# Mutations in a minibinder against the 16S rRNA methyltransferase RsmD

The binder covers a patch of RsmD, the 16S rRNA (guanine(966)-N(2))-methyltransferase from Actinomycetota, where a β-strand lies beside a helix. Arginines stand out from the helices and loops of this surface, among small nonpolar side chains and a few acidic ones. The binder, a miniprotein of 63 residues, meets the patch with its first strand, the loop that follows and its helix. All structures and effects on binding described here are inferred by computation, and none has been observed in an experiment.

Target sequence: MAVRLMRVIAGQYRGLRIRAPRGPGTRPATGRVRESVFSALGSVVVGARVLDLYAGSGSFGIESLSRGGRSALFVERSRPALAALRSNLQFMGIGDRAEVAATTVERFVTRGEEWRRFDIVFADPPWDISSETLAGILVLVSRWMNPDAVAIVTRRAGDDAPAVSGMEVADQRRHGDAEVIRYSRE

Starting binder sequence: MPKVKLLLKEIFDDGTIARIYEVELPDGEKELWIAIEEGDEKRYRKVTQEEAEEIIEELEEAS

Here is the predicted structure of the unmutated complex.
């Protein structure tokens, strides 16, 4: 197994192992990317309601909960990813603060308005996602965001930060082979 | 008095909700239960970990 030592970086669950999905189809964000993201978020994560889109193993949502996040909703459709995600959540005993939506991100964000809003949204889509598709999804994501919320979007290095109606790019940084883009609501 | 701990809450495409609970009995023995909410119906069943996983996978495929 080439990558099996992904671990929670800080907080209540620091050092606990996060199992990765089996198979070749997904590339989880590196520990360096996660550390950079959470360093930039700082205290914003404390008490935050988190939405983890394209959750994979759940590393962003789990890290948020470990650092004092209030709750996390994980959206994932891939069977190997869901198996890993379910195992990680059960192992850590965080079911009270975690909820899994076993559906595609597209289906989730096109549902009618829910009464829930989120303070932090993570989106780590497949690296081959087109900029047009991603922009369309992010327009819908804004409906799930509180006015002061942020969306943290990762892409392959060199891919653009699509313009998204109703949101602005607040920050964009490269970390190795990944771009990390921070959107805020206008 | 038995202690109940929610281990997993999952919502499927068709709106079905599954919850897995760990129930610690007064003698310290632990049981696993799955609760399934489909529309207005709620069902509860004592399960093993393997049975819980099978039920979740079936709900995923049906949704």
């Amino acid at each position: 197994m080439a990558v099996r030592l992904m671990r929670v970086i800080a907080g209540q669950y620091r050092g606990l192992r996060i199992r990765a999905p089996r198979g070749p189809g997904t590339r989880p964000a590196t520990g360096r990317v996660r550390e950079s993201v959470f360093s930039a978020l700082g205290s914003v994560v404390v008490g935050a309601r988190v939405l983890d889109l394209y959750a994979g193993s759940g590393s962003f949502g789990i890290e948020s909960l470990s650092r004092g996040g209030r709750s996390a909703l994980f959206v994932e459709r891939s069977r190997p990813a869901l198996a890993a995600l379910r195992s990680n959540l059960q192992f850590m005993g965080i079911g009270d603060r975690a909820e899994v939506a076993a559906t595609t991100v597209e289906r989730f964000v096109t549902r009618g308005e829910e009464w829930r809003r989120f303070d932090i949204v993570f989106a780590d889509p497949p690296w081959d996602i087109s900029s047009e598709t991603l922009a369309g999804i992010l327009v819908l994501v804004s409906r799930w965001m509180n006015p002061d919320a942020v969306a943290i979007v990762t892409r392959r290095a060199g891919d653009d930060a699509p313009a998204v109606s109703g949101m602005e790019v607040a920050d964009q940084r490269r970390h190795g082979d990944a771009e990390v883009i921070r959107y805020s609501r206008e | 008095m038995p202690k109940v701990k929610l281990l997993l809450k999952e919502i499927f495409d068709d709106g079905t909700i599954a919850r897995i609970y760990e129930v610690e009995l007064p003698d310290g023995e632990k049981e696993l239960w799955i609760a399934i909410e489909e529309g207005d119906e709620k069902r509860y069943r004592k399960v093993t970990q393997e049975e819980a996983e099978e039920i979740i996978e079936e709900l995923e495929e049906a949704s």

In the starting model, the backbones of binder Lys9 and Ile11 hydrogen-bond to the target strand at Val100 and Ala102, joining the two proteins edge to edge. The binder's helix lies by target Arg79, Arg86 and Gln90. Every mutation is in the binder, and each mutant is built from and compared with the current lead, the best design up to that point.

## L8F and E61R

The mutant carrying L8F and E61R ranks far lower than the starting design. Leu8, on the binder's first strand, packs against target Arg86, while Glu61, near the end of the binder's helix, rests on target Arg79 and forms a salt bridge with it. The mutant has no reliably modelled pose, so its contacts are unknown. Phenylalanine may be too bulky for the space, and the new arginine would face a like charge, but the two effects cannot be separated. Neither mutation is kept.

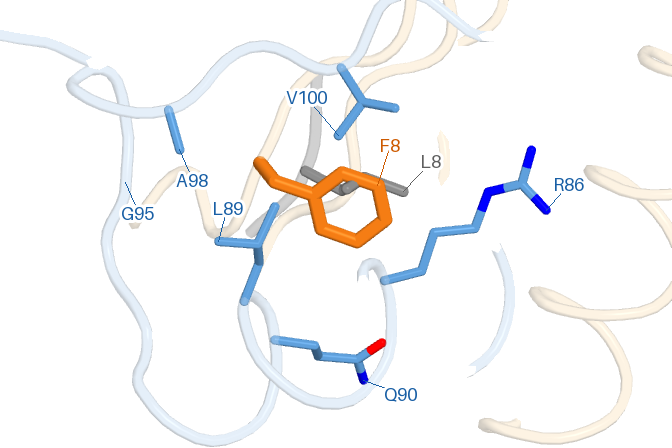
L8F is shown with target Arg86, Leu89, Gln90 and Val100, with the old side chain in gray, the new one in orange and target residues in blue. These views use one predicted model apiece and draw its polar contacts as dashes; the discussion ignores those that don't recur across predictions.

## E57D

E57D is predicted to be neutral. Glu57, in the binder's helix, has no persistent contact with the target. The shorter aspartate forms a salt bridge with target Arg86, while binder Glu61 stops packing against target Arg79. The gain and loss may cancel, or another acid may add little at an arginine already paired with binder Glu10 and Glu60. The starting design remains the current lead.

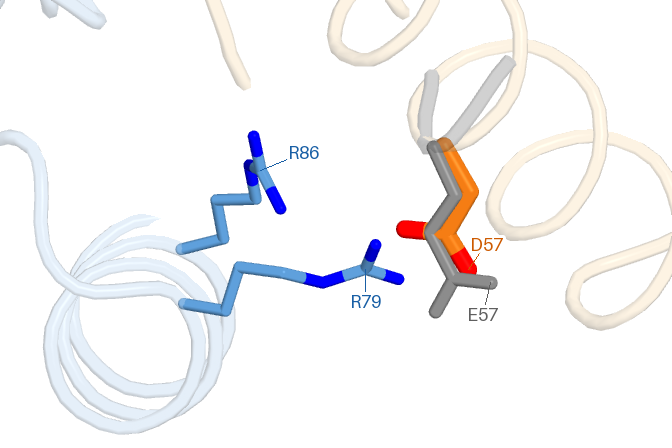
Position 57 carries E57D, drawn with target Arg79 and Arg86.

## L6Q and E10K

Together, L6Q and E10K are predicted to be strongly deleterious. Both lie on the binder's first strand, where Leu6 covers target Gly95, and Glu10 pairs with target Arg86 while packing against Val100 and Ala102. No dependable placement emerges for the mutant. Lysine would turn a charge attraction into a repulsion, and glutamine would make a nonpolar contact more polar. Either could contribute, and both are dropped.

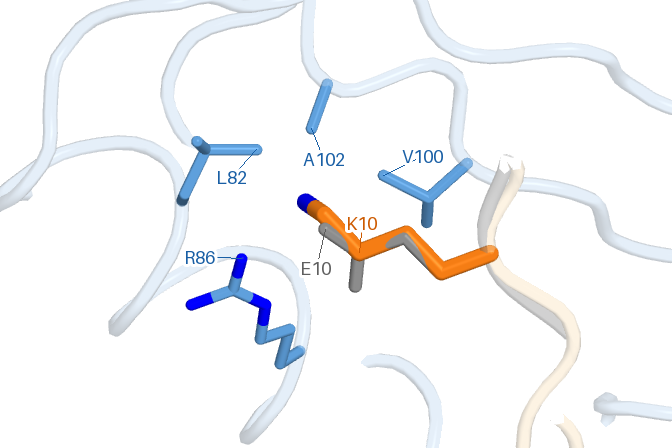
E10K is laid onto the earlier design's pose, beside target Leu82, Arg86, Val100 and Ala102.

## D13G

With D13G alone, the design ranks lower. Asp13, in the loop after the binder's first strand, forms salt bridges with target Arg107 and Arg111, and both packs against and hydrogen-bonds to Thr103. Glycine offers only a backbone hydrogen bond to Arg107. Farther away, binder Gln49 loses its hydrogen bond to target Gln90, and binder Glu61 its packing on Arg79. The likely cause is removal of a carboxylate well matched to these positive and polar neighbours, so Asp13 stays.

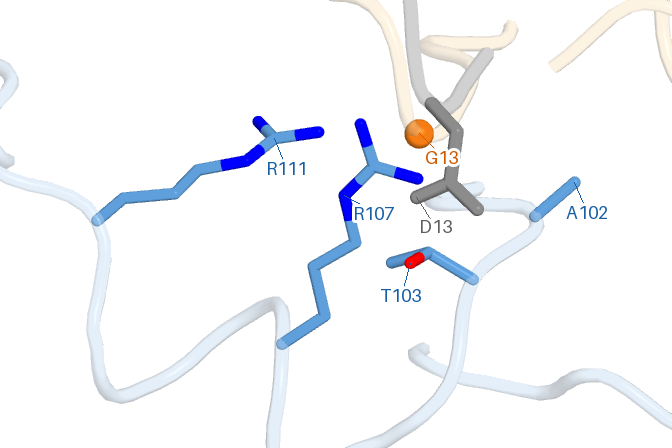
The site of D13G is shown with target Ala102, Thr103, Arg107 and Arg111.

## G39D

G39D leaves the ranking essentially unchanged. The position lies in a binder loop, and neither glycine nor aspartate makes a lasting contact with the target. An added negative charge appears to bring nothing when it has no partner within reach. The mutation is not carried forward.

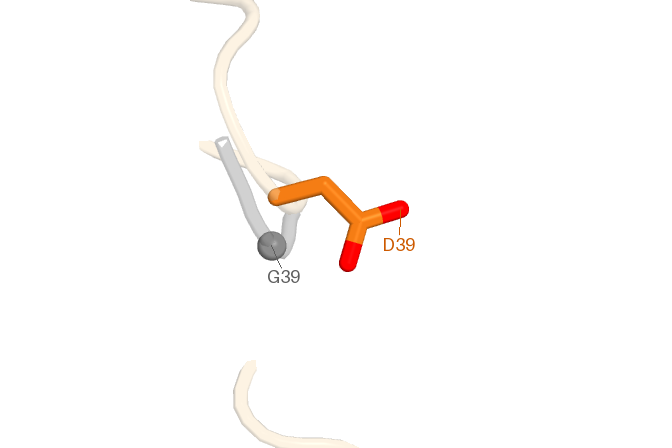
G39D is shown with no target residue near enough to draw.

## I11V and I56L

The combination of I11V and I56L is predicted to be beneficial. On the binder's first strand, Val11 retains the backbone hydrogen bonds to target Val100 and Ala102 and the packing on Glu99 seen with isoleucine. In the binder's helix, Leu56 lies against target Arg86 as Ile56 does. Elsewhere, binder Leu8 gains contact with target Leu89, and binder Glu61 loses its packing on Arg79.

Valine is β-branched, like isoleucine, and suits a strand, whereas leucine generally favors a helix more than isoleucine does. A subtly better fit is plausible, although neither mutation can be credited alone. This mutant becomes the current lead.

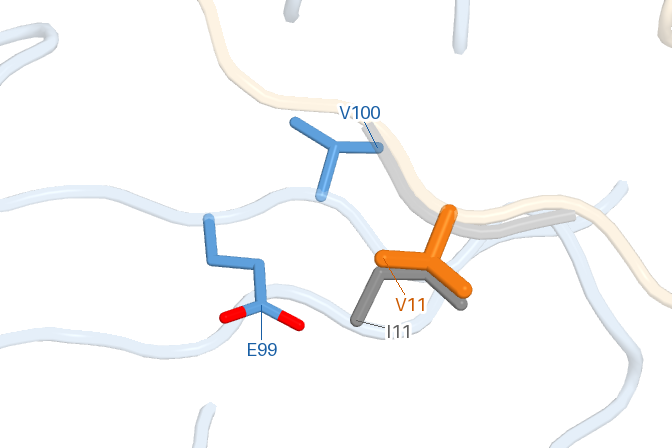
I11V is drawn next to target Glu99 and Val100.

## E53N

Adding E53N yields a mutant that ranks higher. The mutation replaces an acid in the binder's helix with a shorter, uncharged amide. Neither side chain touches the target consistently, so the contacts do not explain the gain. Asn53 joins Val11 and Leu56 in the current lead.

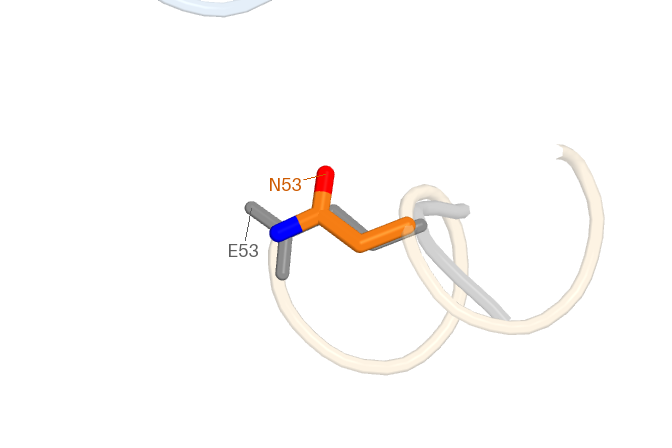
E53N appears on the binder's helix, with no target residue close enough to be shown.

## L8H and E61Q

Introducing L8H with E61Q lowers the ranking. In the current lead, binder Leu8 packs against target Arg86, Leu89 and Gln90. Histidine keeps Arg86 and Gln90 but loses the hydrophobic Leu89. On the binder's helix, Gln61 still rests on target Arg79, but its neutral amide cannot form the salt bridge that glutamate makes. Either the lost nonpolar contact or the lost charge pair could account for the decline, and neither mutation is adopted.

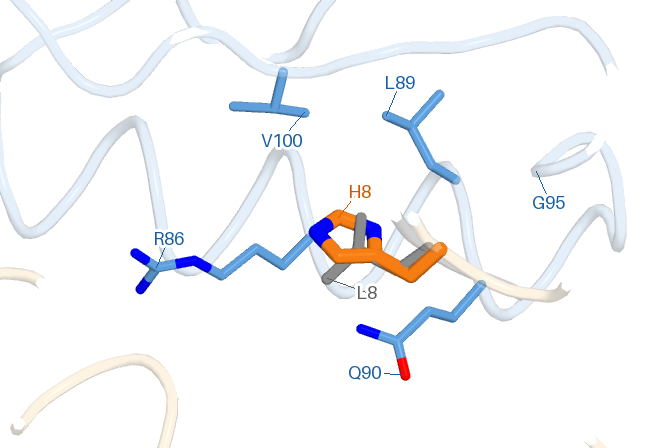
L8H is shown among target Arg86, Leu89, Gln90, Gly95 and Val100.

## K9L and Q49L

K9L paired with Q49L ranks far below the current lead. Lys9, on the binder's first strand, packs along target Glu99, forms a salt bridge with it and hydrogen-bonds through its backbone to Val100. Gln49, in the binder's helix, hydrogen-bonds to target Gln90. The mutant's position on the target is too uncertain to read contacts from. Leucine could in principle preserve the backbone bond but can supply neither polar side-chain interaction, which may explain the result. Both original residues are retained.

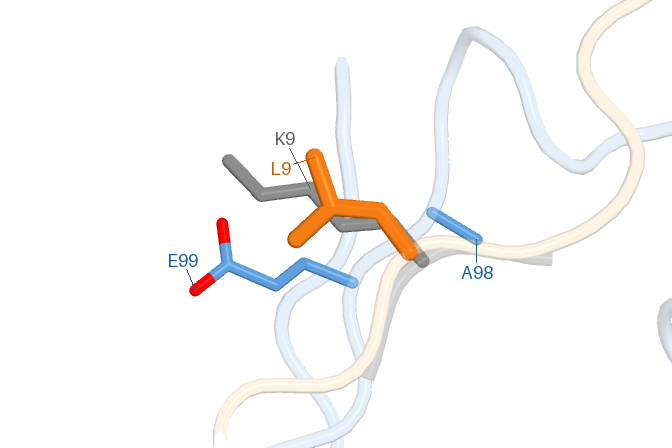
K9L is superimposed on the earlier design's pose, near target Ala98 and Glu99.

## L7K and D13S

The L7K and D13S double mutant is predicted to be deleterious. On the binder's first strand, Lys7 keeps the packing that leucine makes on target Gln90 and adds a hydrogen bond to that residue's backbone. In the binder's loop, Ser13 touches target Arg107 and makes backbone hydrogen bonds to it and to Ala102, but the salt bridges to Arg107 and Arg111 and the contacts with Thr103 disappear. As with D13G, backbone bonds seem a poor substitute for the carboxylate. The pair is set aside.

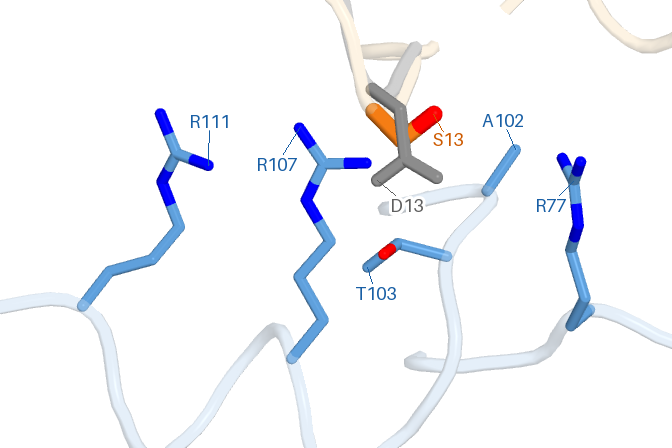
D13S is drawn with target Arg77, Ala102, Thr103, Arg107 and Arg111.

## L7Y and E60D

Combining L7Y and E60D makes the design rank much lower. Binder Tyr7 gives up the leucine's contact with target Gln90 and only grazes Gly95. In the current lead, binder Glu60 reaches from the helix to both Arg79 and Arg86 of the target and packs against Leu82. Aspartate, one methylene shorter, keeps only the Arg86 salt bridge.

Binder Lys5 and Val11 also lose their packing on target Gly93 and Glu99, respectively, although binder Asp13 gains some on Arg107. Reach seems to matter at position 60, but the bulky tyrosine may equally have disturbed the strand. The current lead stands.

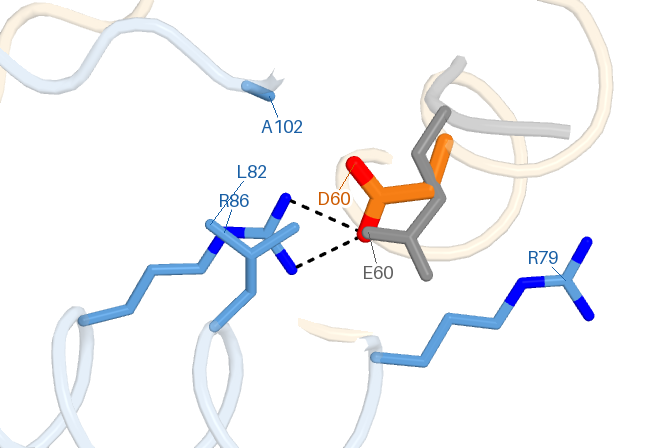
E60D is shown with target Arg79, Leu82, Arg86 and Ala102.

## D13S

On its own, D13S is predicted to be deleterious. Binder Ser13 makes only glancing contact with target Ala102, Thr103, Arg107 and Arg111, in place of the aspartate's hydrogen bond and salt bridges. The serine is thus enough to lower the ranking without L7K. Because glycine also fares poorly, the missing negative charge is the simplest explanation, and Asp13 is kept.

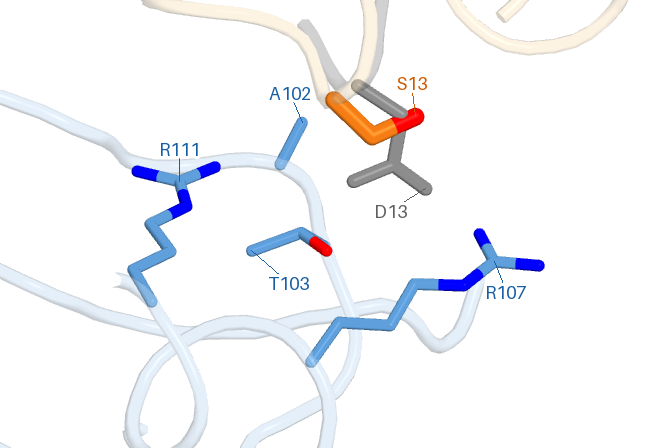
The single mutation D13S is shown near target Ala102, Thr103, Arg107 and Arg111.

## E10D and D13Q

For E10D together with D13Q, the predicted effect is strongly deleterious. The modelling settles on no trustworthy complex. On the binder's strand, Asp10 keeps its charge but may be too short to reach target Arg86 while covering Val100 and Ala102, as glutamate does. In the loop, Gln13 could hydrogen-bond but cannot form salt bridges with target Arg107 and Arg111. Their separate shares are unknown, and neither goes forward.

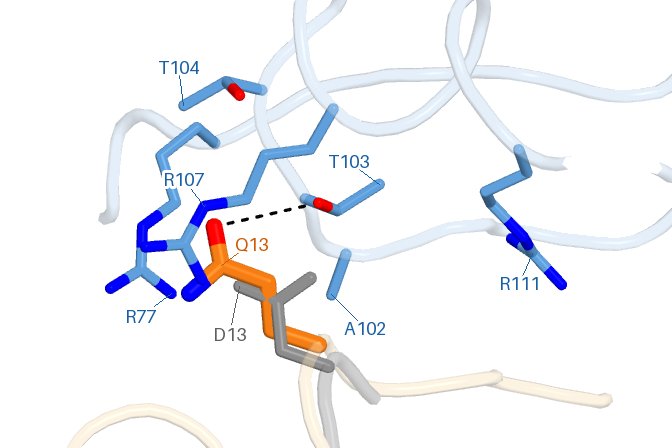
D13Q is drawn with target residues including Ala102, Thr103, Arg107 and Arg111.

## E24T

The E24T mutant ranks about level with the current lead. Position 24 is on the binder's second strand and has no stable target contact with either residue. Threonine generally suits β-strands, but that preference brings no evident advantage here, and Glu24 remains.

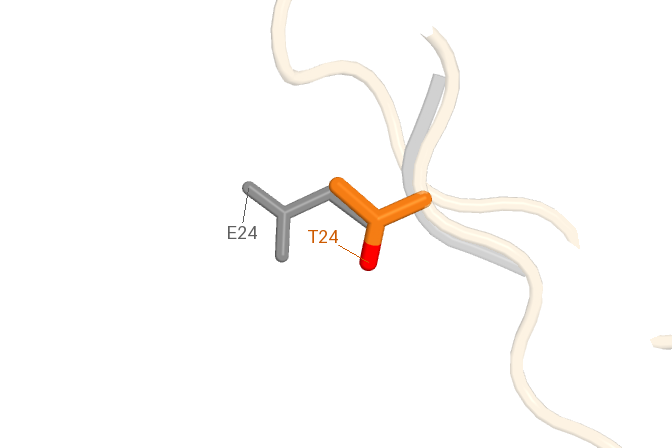
E24T is shown on the binder's second strand, too far from the target for any of its residues to be drawn.

## F12Y and E61D

With F12Y and E61D, the design ranks higher. On the binder's first strand, Tyr12 packs against target Ala102 just as phenylalanine does, with no hydrogen bond to the target seen for its hydroxyl. On the binder's helix, Asp61 keeps the salt bridge to target Arg79 but no longer packs against it, and binder Glu57 now makes that packing contact. Binder Val11 shifts its packing from target Glu99 to Ala101, and binder Asp13 stops packing on Thr103 while keeping its polar interactions.

Unlike arginine or glutamine, aspartate preserves the negative charge at position 61. The gain may come from the small rearrangements around these sites, but it cannot be assigned to either mutation. Both enter the current lead.

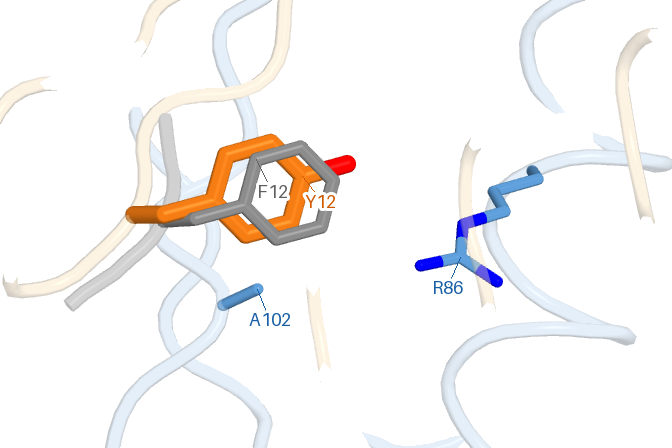
F12Y is shown with target Arg86 and Ala102.

## L8R and S63D

The mutant with L8R and S63D ranks far lower. Binder Leu8 packs against target Arg86 and Leu89, whereas Ser63, at the binder's C-terminus, only brushes target Arg77. The mutant cannot be placed on the target with confidence. Arginine at position 8 would bring a large, positive side chain into a nonpolar contact beside another arginine, making it the likelier cause, though S63D is not tested alone. Both are discarded.

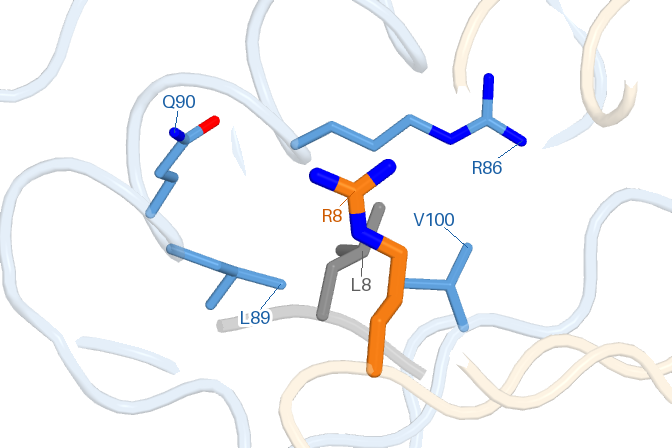
L8R is drawn among target Arg86, Leu89, Gln90 and Val100.

## The resulting design and its interface

The best design overall carries I11V, F12Y, E53N, I56L and E61D. It ranks far higher than the starting design, and its interface is predicted with confidence.

Final binder sequence: MPKVKLLLKEVYDDGTIARIYEVELPDGEKELWIAIEEGDEKRYRKVTQEEANEILEELEDAS

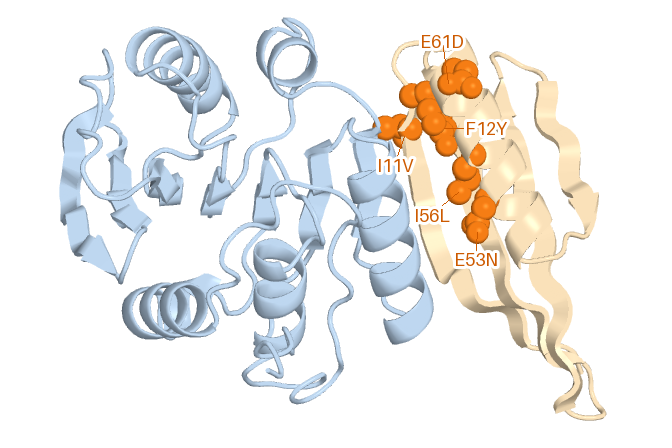
The whole complex is shown with the target in pale blue, the binder in pale orange and the side chains that differ from the start as orange spheres.

The predictions favor a binder that pairs a strand with the target's strand and presents acids to the surrounding arginines. Binder positions 9 and 11 supply the backbone hydrogen bonds, with Lys9 also matching target Glu99. Valine at 11 and an aromatic ring at 12 cover target Ala101 and Ala102. Leucines at 8 and 56 lie against target Arg86, with Leu8 also reaching Leu89, and binder Gln49 provides a polar partner for target Gln90.

Among the acids, the clearest preference is for binder Asp13, which engages target Thr103, Arg107 and Arg111. Less certainly, because they change only alongside other residues, positions 10 and 60 favor the full length of glutamate, to reach Arg86 and, from position 60, Arg79. Position 61 accommodates either acid opposite Arg79. Asn53 is also favored, for reasons the contacts do not reveal.

The predictions argue most directly against a neutral residue at 13. Paired mutations also caution against positive charges facing the target's arginines, shorter acids at 10 and 60, bulkier or more polar replacements for Leu8, and hydrophobic replacements for Lys9 and Gln49. The mutations at 24 and 39, away from the interface, offer no predicted benefit.